# Shaping a minibinder against an archaeal rubrerythrin domain

The target is a rubrerythrin diiron-binding domain-containing protein from a Thermoprotei archaeon: MPHTIADILKAAIGLEKKMSEFYRKFAEVVPAHRVLLLRFSSDEIRHAEILTQLIEEAGSAILNQPAPRAVEEALSRAREDGHRLVRVVDSLRRGGRVEREVLYQVMIANEECSMEFYRALHGSLSPEGKRALLKILEEEYEHLEAARRLRTRIQGL

The starting design is an 85-residue minibinder: GSARLRRLLRRIRRTGARLLRMIRNGEPIEDTGLVPDLQNDFMDLQLRARREAEASGDPAEIARAAAYEKAGFRTFRRVVRALNA

The predicted pose of the binder on its target:
Amino acid sequence: MPHTIADILKAAIGLEKKMSEFYRKFAEVVPAHRVLLLRFSSDEIRHAEILTQLIEEAGSAILNQPAPRAVEEALSRAREDGHRLVRVVDSLRRGGRVEREVLYQVMIANEECSMEFYRALHGSLSPEGKRALLKILEEEYEHLEAARRLRTRIQGL
Amino acid sequence: GSARLRRLLRRIRRTGARLLRMIRNGEPIEDTGLVPDLQNDFMDLQLRARREAEASGDPAEIARAAAYEKAGFRTFRRVVRALNA
């Protein structure tokens, strides 16, 4: 059964919240990046809040529309990448050791996937929703760029 | 490689400049397709072209892709800020 736009936005909220938890745990195990990673965690919560407001303010006609195939495919990829994210977060919760390279790989993969997801979703939203997603996309790129820089330094540039 | 990066950045700048003019002038942008075009070119530059450069293993190509990413992002950010002003 295809997802509605409401289903898609709820899934996005869940992914944003999981990314926020990931950044909090990442900050605990790499103190050198604590301030930056906690800021990214806060950004992801703010994105979840924006998406919640979009659901609350959108009309039922929009929310009940079936999601376009491109959006369904993007959600499927985001969920696939999210499995590793969940496993890494669970490991960190239990005090497990996760290599820093894996933390950066998870960060990069999920930020890239989020960017693709929000790009795909953009056309299904109101003008206000479109503007909100573009702002989220801008911030997701800032996270991705930071991850690439931090990963490059660790690989011994 | 370099021709694609130059083409993508040129399109991003052209589309971005057009959007910024339209926003300043209060012209409607929703039915023009310009925002999706900008998003697609930005995504191609930031994700696909950068990935291809990194896969090449050539430090010069990677550095060039990174420089084009920064330039493309400056334009994208200006448009996003104008849309949300």

The site is a helical face of the target running from E112 to R148, with M115, L134, L137 and Y141 set among charged residues. The binder meets it through helices 2 and 3 and a loop. Residues numbered above 100 below are the target's, and the rest are the binder's. All structures and outcomes here are computed, not measured. Each variant is built from, and compared with, the best design so far.

## The edge of the site and the patch around Y141

Problem: What does R48H/N84Y, in helices 2 and 3, do?

Solution: Predicted affinity is lower. Y84 keeps the hydrogen bond N84 makes to the target's R131 backbone but leans on K135 instead of R131. H48 only grazes R119, which R48 does not engage. Elsewhere, N40 loses its hydrogen bond to R119, a possible cost.

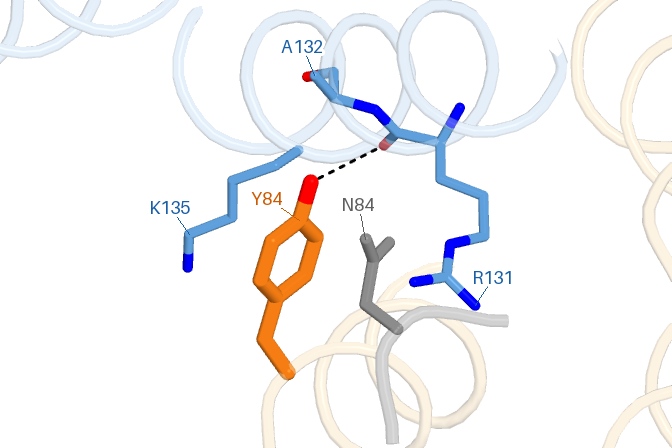
N84Y beside target R131, A132 and K135, with the old side chain gray, the new one orange and target residues blue. Here and below, any dashes link polar atoms that lie close in one sampled model; the text goes by what most predictions agree on, which may be fewer bonds.

Problem: How does F42E/F73Y, also in helices 2 and 3, fare?

Solution: It is predicted to impair binding greatly. Both phenylalanines rest against the target's Y141, and F73 also meets E138 and E142. The variant cannot be placed reliably, so its contacts are unknown. Trading a ring for a charge beside Y141 may be costly, but the added hydroxyl could also matter.

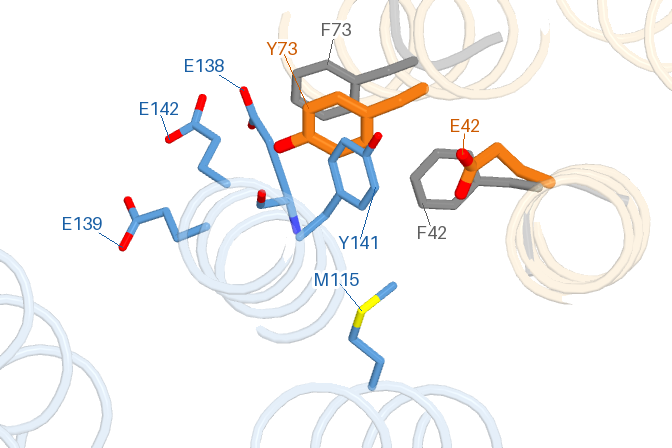
F42E/F73Y laid onto the earlier pose, with target M115, E138, Y141 and E142.

Problem: What follows from E30D/P36D/F42W/Q46L, in the loop and helix 2?

Solution: Predicted binding is stronger, and all four edits are carried forward. D30 stays against the target's P127 and adds a salt bridge to R131. Unlike the disengaged proline, D36 hydrogen-bonds to H122 and pairs with K130. W42 spans Y141 and M115, while L46 trades hydrogen bonds with Y141 and R148 for contact with M115. Both charge pairing and nonpolar cover plausibly contribute.

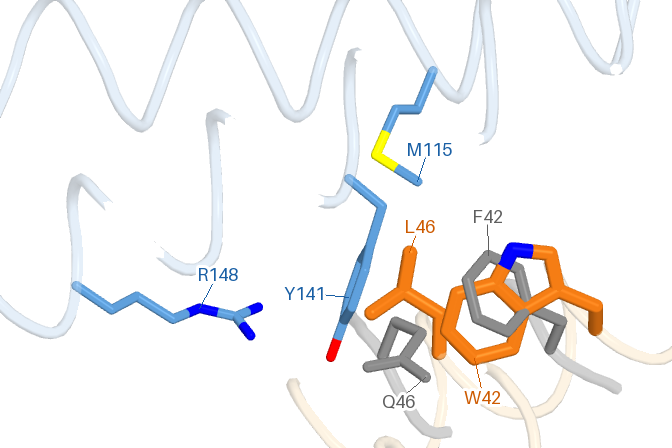
F42W and Q46L with target M115, Y141 and R148.

## The stretch from R119 to L134

Problem: What is the effect of N40D/L83V, in helices 2 and 3?

Solution: Predicted affinity is much lower. An aspartate might seem a natural partner for the target's R119, yet D40 loses the hydrogen bond N40 makes and only brushes R119 and H122. V83 still meets R131, as the leucine does. The D30–R131 salt bridge and the W42–Y141 contact also disappear, suggesting a wider disturbance.

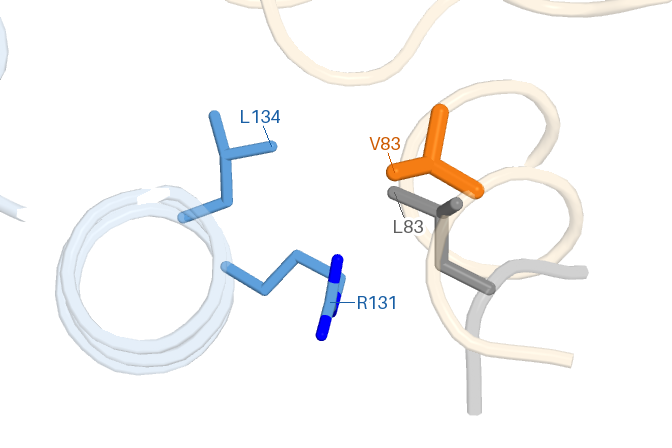
L83V with target R131 and L134.

Problem: How does D36N/L47E/F76M/R77M, across both helices, compare?

Solution: It is expected to reduce affinity sharply, and no dependable bound arrangement emerges. The edits remove the charges that pair D36 with the target's K130 and R77 with E142, along with the F76 ring over L134, L137 and E138. They also put an acid near E116. Any of these could hurt.

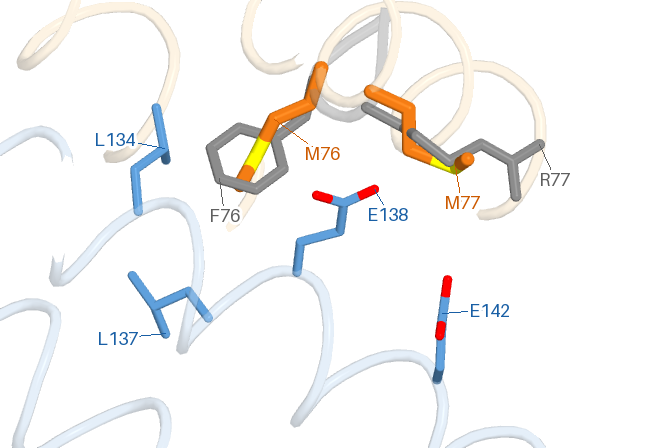
F76M and R77M with target L134, L137, E138 and E142.

Problem: What happens with D36N/L83P, in helices 2 and 3?

Solution: Predicted binding is far weaker. Neutral N36 cannot keep the salt bridge to the target's K130, though it makes backbone-mediated hydrogen bonds with H122 and P127. P83 loses the leucine's contact with R131, and proline may also strain the helix. The binder moves, pulling D30 off P127 and R131.

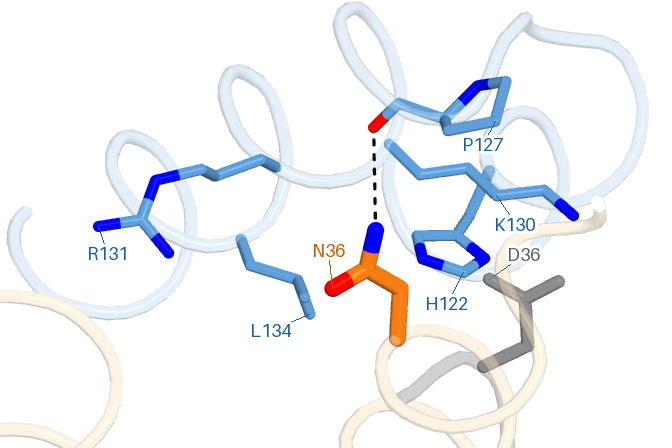
D36N with target H122, P127, K130, R131 and L134, the old binder laid onto the new pose.

Problem: What does V35I/Q39L, in helix 2, do?

Solution: It is predicted to improve binding, and both edits are kept. I35 meets the target's L134, as the valine does. L39 gives up a hydrogen bond to H122 but still lies against R119, H122 and L137, a partly nonpolar setting that may favor leucine. Farther along, R51 gains salt bridges to E112 and E116, while R50 loses its own to E112.

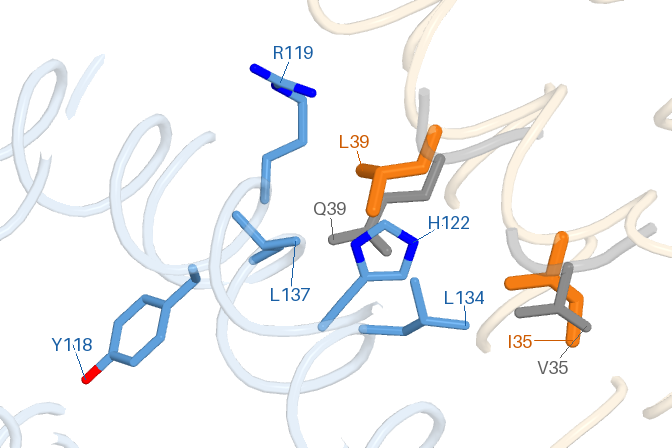
V35I and Q39L with target Y118, R119, H122, L134 and L137.

## Around the margins of the binding face

Problem: Does I12L/Y68I, in helices 1 and 3, make a difference?

Solution: Predicted affinity is higher, so both edits stay. Neither position touches the target consistently before or after, and direct contacts do not explain the gain. The effect may come through the binder's own packing. D36 settles against H122 and K130, and R50 replaces R51 as the partner of E112.

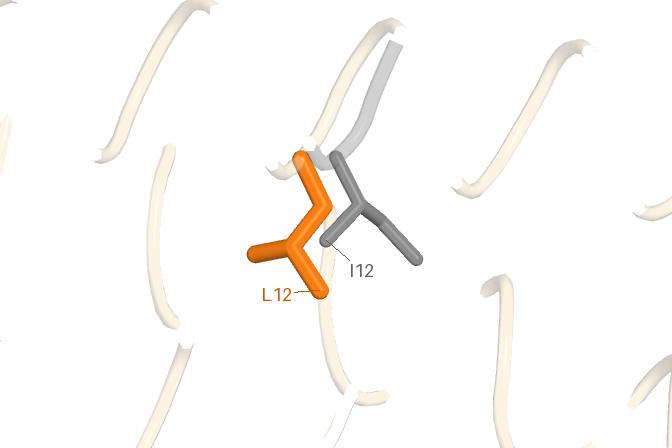
I12L, with no target residue near enough to be drawn.

Problem: How does L38E/L47N, in helix 2, fare?

Solution: It is expected to reduce affinity substantially. N47 turns the leucine's contact with the target's E116 into a hydrogen bond, while E38 loses a faint contact with L134. D30 leaves P127 and R131, and I35 leaves L134. These losses may outweigh the new bond.

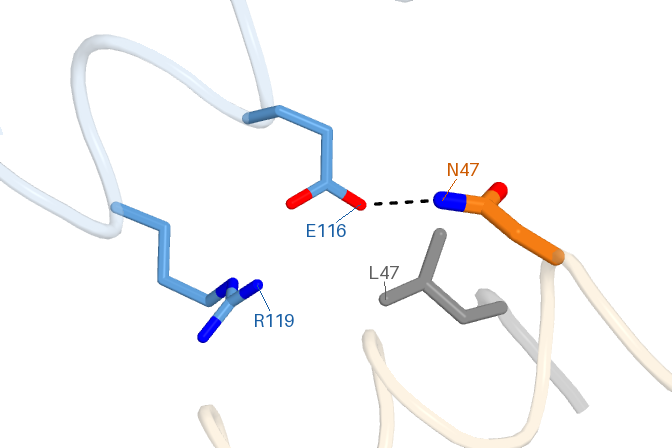
L47N with target E116 and R119.

## The loop and the cover over L134

Problem: What results from D30T/F76I, in the loop and helix 3?

Solution: Predicted binding is weaker. T30 lacks the charge to pair with the target's R131 and scarcely reaches P127. I76 only skims L134 and E138, whereas the larger phenylalanine covers both and L137. New contacts from T32 and L38 apparently do not compensate.

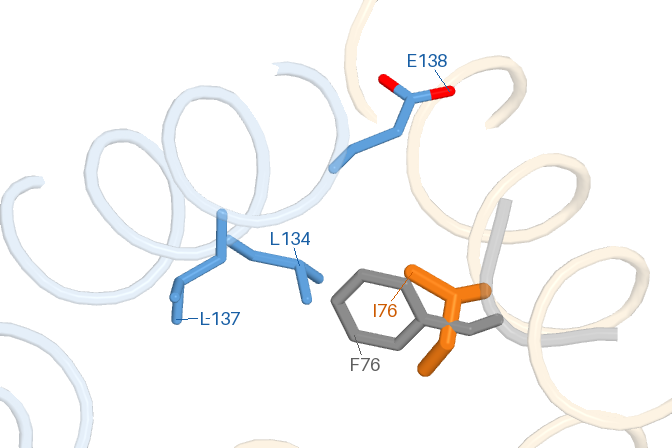
F76I with target L134, L137 and E138.

Problem: What about I23R/D30E/I35T/W42F, spread from helix 1 to helix 2?

Solution: It is predicted to impair binding. The binder repositions, and none of the new side chains holds the target. Position 23 makes no lasting contact either way, but D30's contacts with P127 and R131, I35's with K130 and L134, and W42's with Y141 all vanish. Keeping an acid at 30 and a ring at 42 is not enough in this combination.

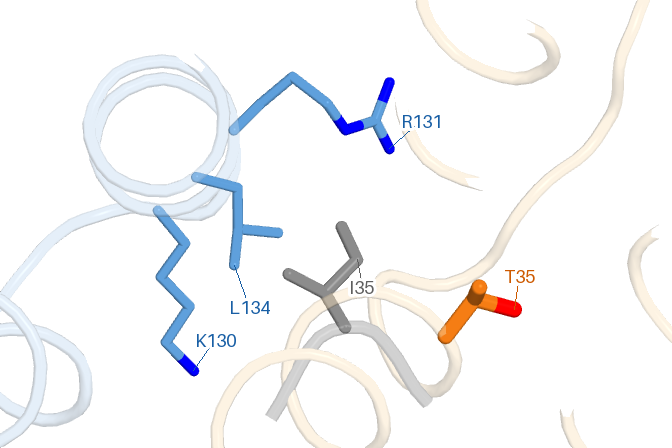
I35T with target K130, R131 and L134.

Problem: How does D36P/L46R/I68Y/N84Q, in helices 2 and 3, compare?

Solution: Predicted affinity is essentially unchanged, and the edits are not adopted. P36 rests against the target's H122 and K130 without the aspartate's hydrogen bond or salt bridge. R46 keeps the leucine's contacts with M115 and Y141 and pairs with E116, though it sits near the like-charged R148. Y68 and Q84 stay clear of the target. Gains and losses may cancel.

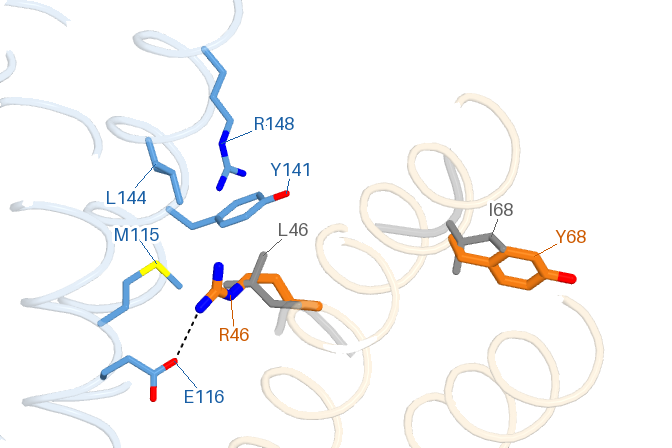
L46R/I68Y with target M115, E116, Y141, L144 and R148.

Problem: What does D36P/I68Y do without the other two edits?

Solution: Predicted affinity is far lower. P36 now meets the target's L134 instead of H122 and K130, which D37 takes over, and Y68 remains away from the target. D30, I35 and L39 each lose contacts. The comparison implies that L46R and N84Q together offset this pair. The R46–E116 salt bridge is a plausible reason, though neither edit is tested alone.

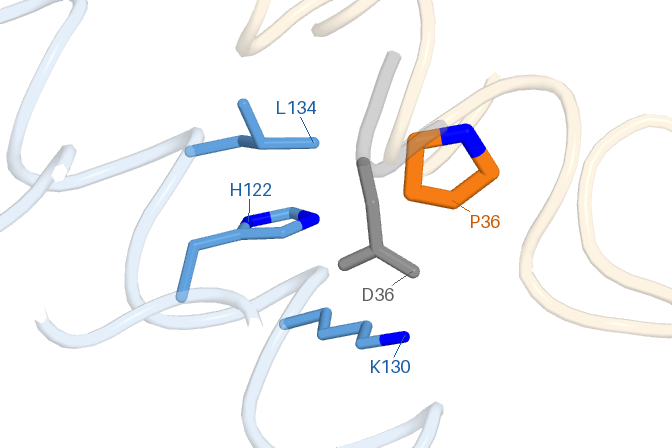
D36P with target H122, K130 and L134, the old binder laid onto the new pose.

## The surface near H122, K130 and R131

Problem: What is the effect of W42Y/N84Y, in helices 2 and 3?

Solution: Predicted binding is much weaker. Y84 spreads over the target's P127, K130, R131 and L134, where N84 only brushes R131 and K135. However, the binder sits differently, Y42 loses the tryptophan's contact with Y141, and D30 parts from R131. Both variants carrying Y84 lose ground, though each has a second edit.

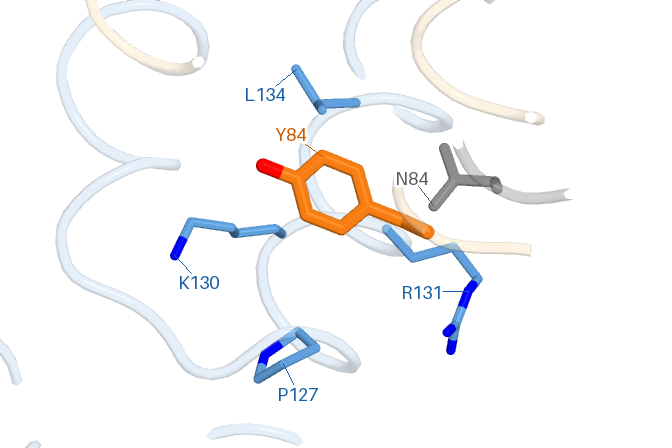
N84Y with target P127, K130, R131 and L134, the old binder laid onto the new pose.

Problem: What comes of D30P/D36N/D44Y/E69D, in the loop and both helices?

Solution: It is predicted to impair binding severely. The salt bridges from these positions to the target's R131, K130, R119 and R148, respectively, are all lost. P30 disengages, N36 meets K130 and L134, Y44 lies against R119, and the shorter D69 keeps its hydrogen bond to Y141. The binder slides, suggesting that charge pairs help position it.

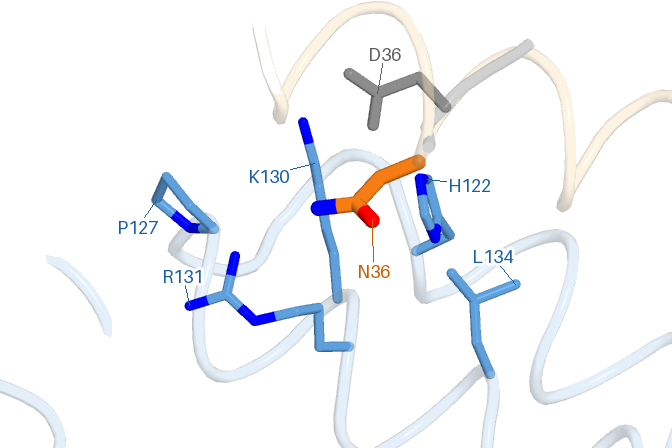
D36N with target H122, P127, K130, R131 and L134, the old binder laid onto the new pose.

Problem: How does L38K/L39N/E69A/V80T, in helices 2 and 3, fare?

Solution: Predicted affinity is markedly lower, and the binding position changes. N39 abandons the leucine's contacts with the target's R119, H122, L134 and L137. A69 can neither hydrogen-bond to Y141 nor pair with R148. T80 stays on L134, and K38 gains a backbone hydrogen bond with R119, apparently too little in return.

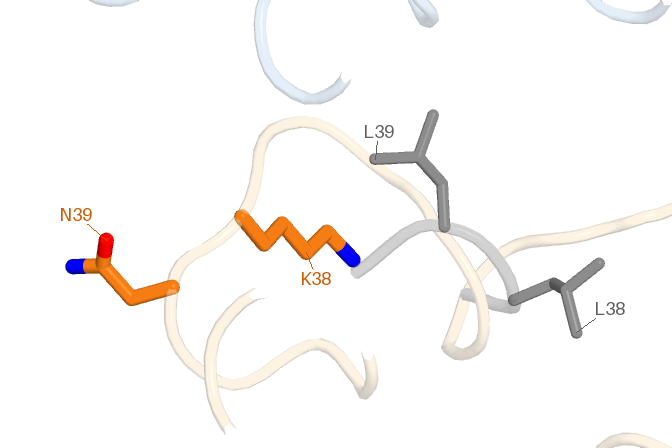
L38K and L39N, the old binder laid onto the new pose, with no target residue close enough to draw.

Problem: What does D30A/D36L, in the loop and helix 2, do?

Solution: It is expected to reduce affinity greatly. A30 leaves the target. L36 touches P127, K130, R131 and L134, but the salt bridges to K130 and R131 are gone. The binder is displaced, taking I35 off L134 and L39 off R119 and H122. Nonpolar contact seems a poor substitute for these two acids.

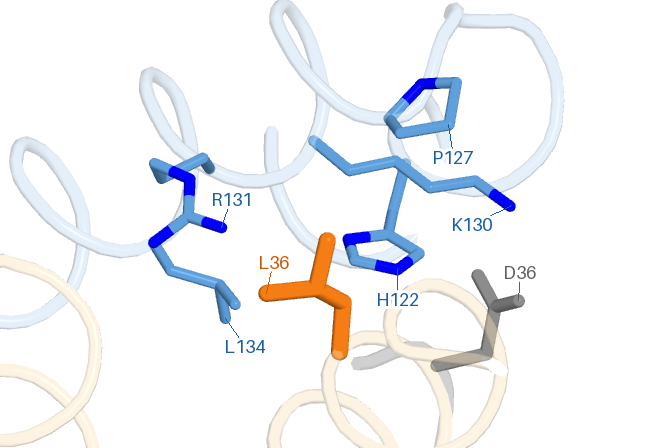
D30A/D36L at position 36, with target H122, P127, K130, R131 and L134.

## What this target wants

The overall best design combines E30D/P36D/F42W/Q46L, V35I/Q39L and I12L/Y68I: GSARLRRLLRRLRRTGARLLRMIRNGEPIDDTGLIDDLLNDWMDLLLRARREAEASGDPAEIARAAAIEKAGFRTFRRVVRALNA

Its predicted binding is far stronger than the starting design's, and its interface is modelled with confidence.

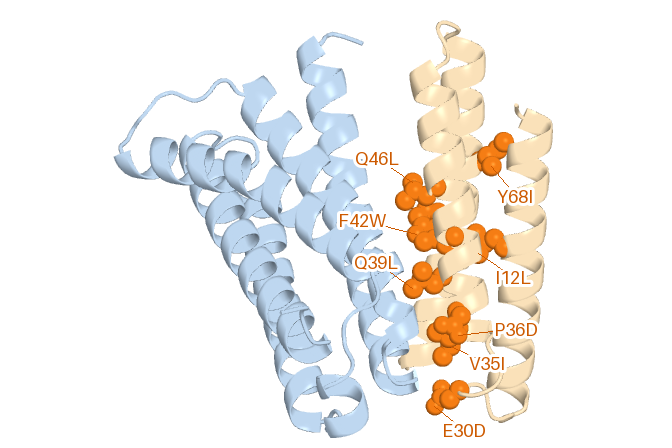
The final complex, with the target pale blue, the binder pale orange and side chains that differ from the start as orange spheres.

Because every variant combines edits, preferences at single positions are inferences. The predictions favor a nonpolar center. Binder I35, L39, F76 and V80 gather around the target's L134 and L137, while W42, M43, L46 and F73 cover M115 and Y141. Large rings appear to suit 42, 73 and 76, and aliphatic side chains suit 35 and 39. Arginine at 46 seems tolerable in at least one combination. Away from the target, L12 and I68 are favored as a pair.

Around this center, the predictions favor matched polar partners: aspartates at 30 and 36 for the target's R131 and K130, N40 and D44 for R119, and E69 for Y141 and R148. Binder R50, R77 and R81 pair with the acidic E112, E138 and E142.

The predictions argue against removing the acids at 30 and 36, putting small polar residues at 35 or 39, and shrinking the rings at 42 or 76. Aspartate at 40 and tyrosine at 84 are also suspect. A new contact seems to be worth little when the binder loses its established ones to make it.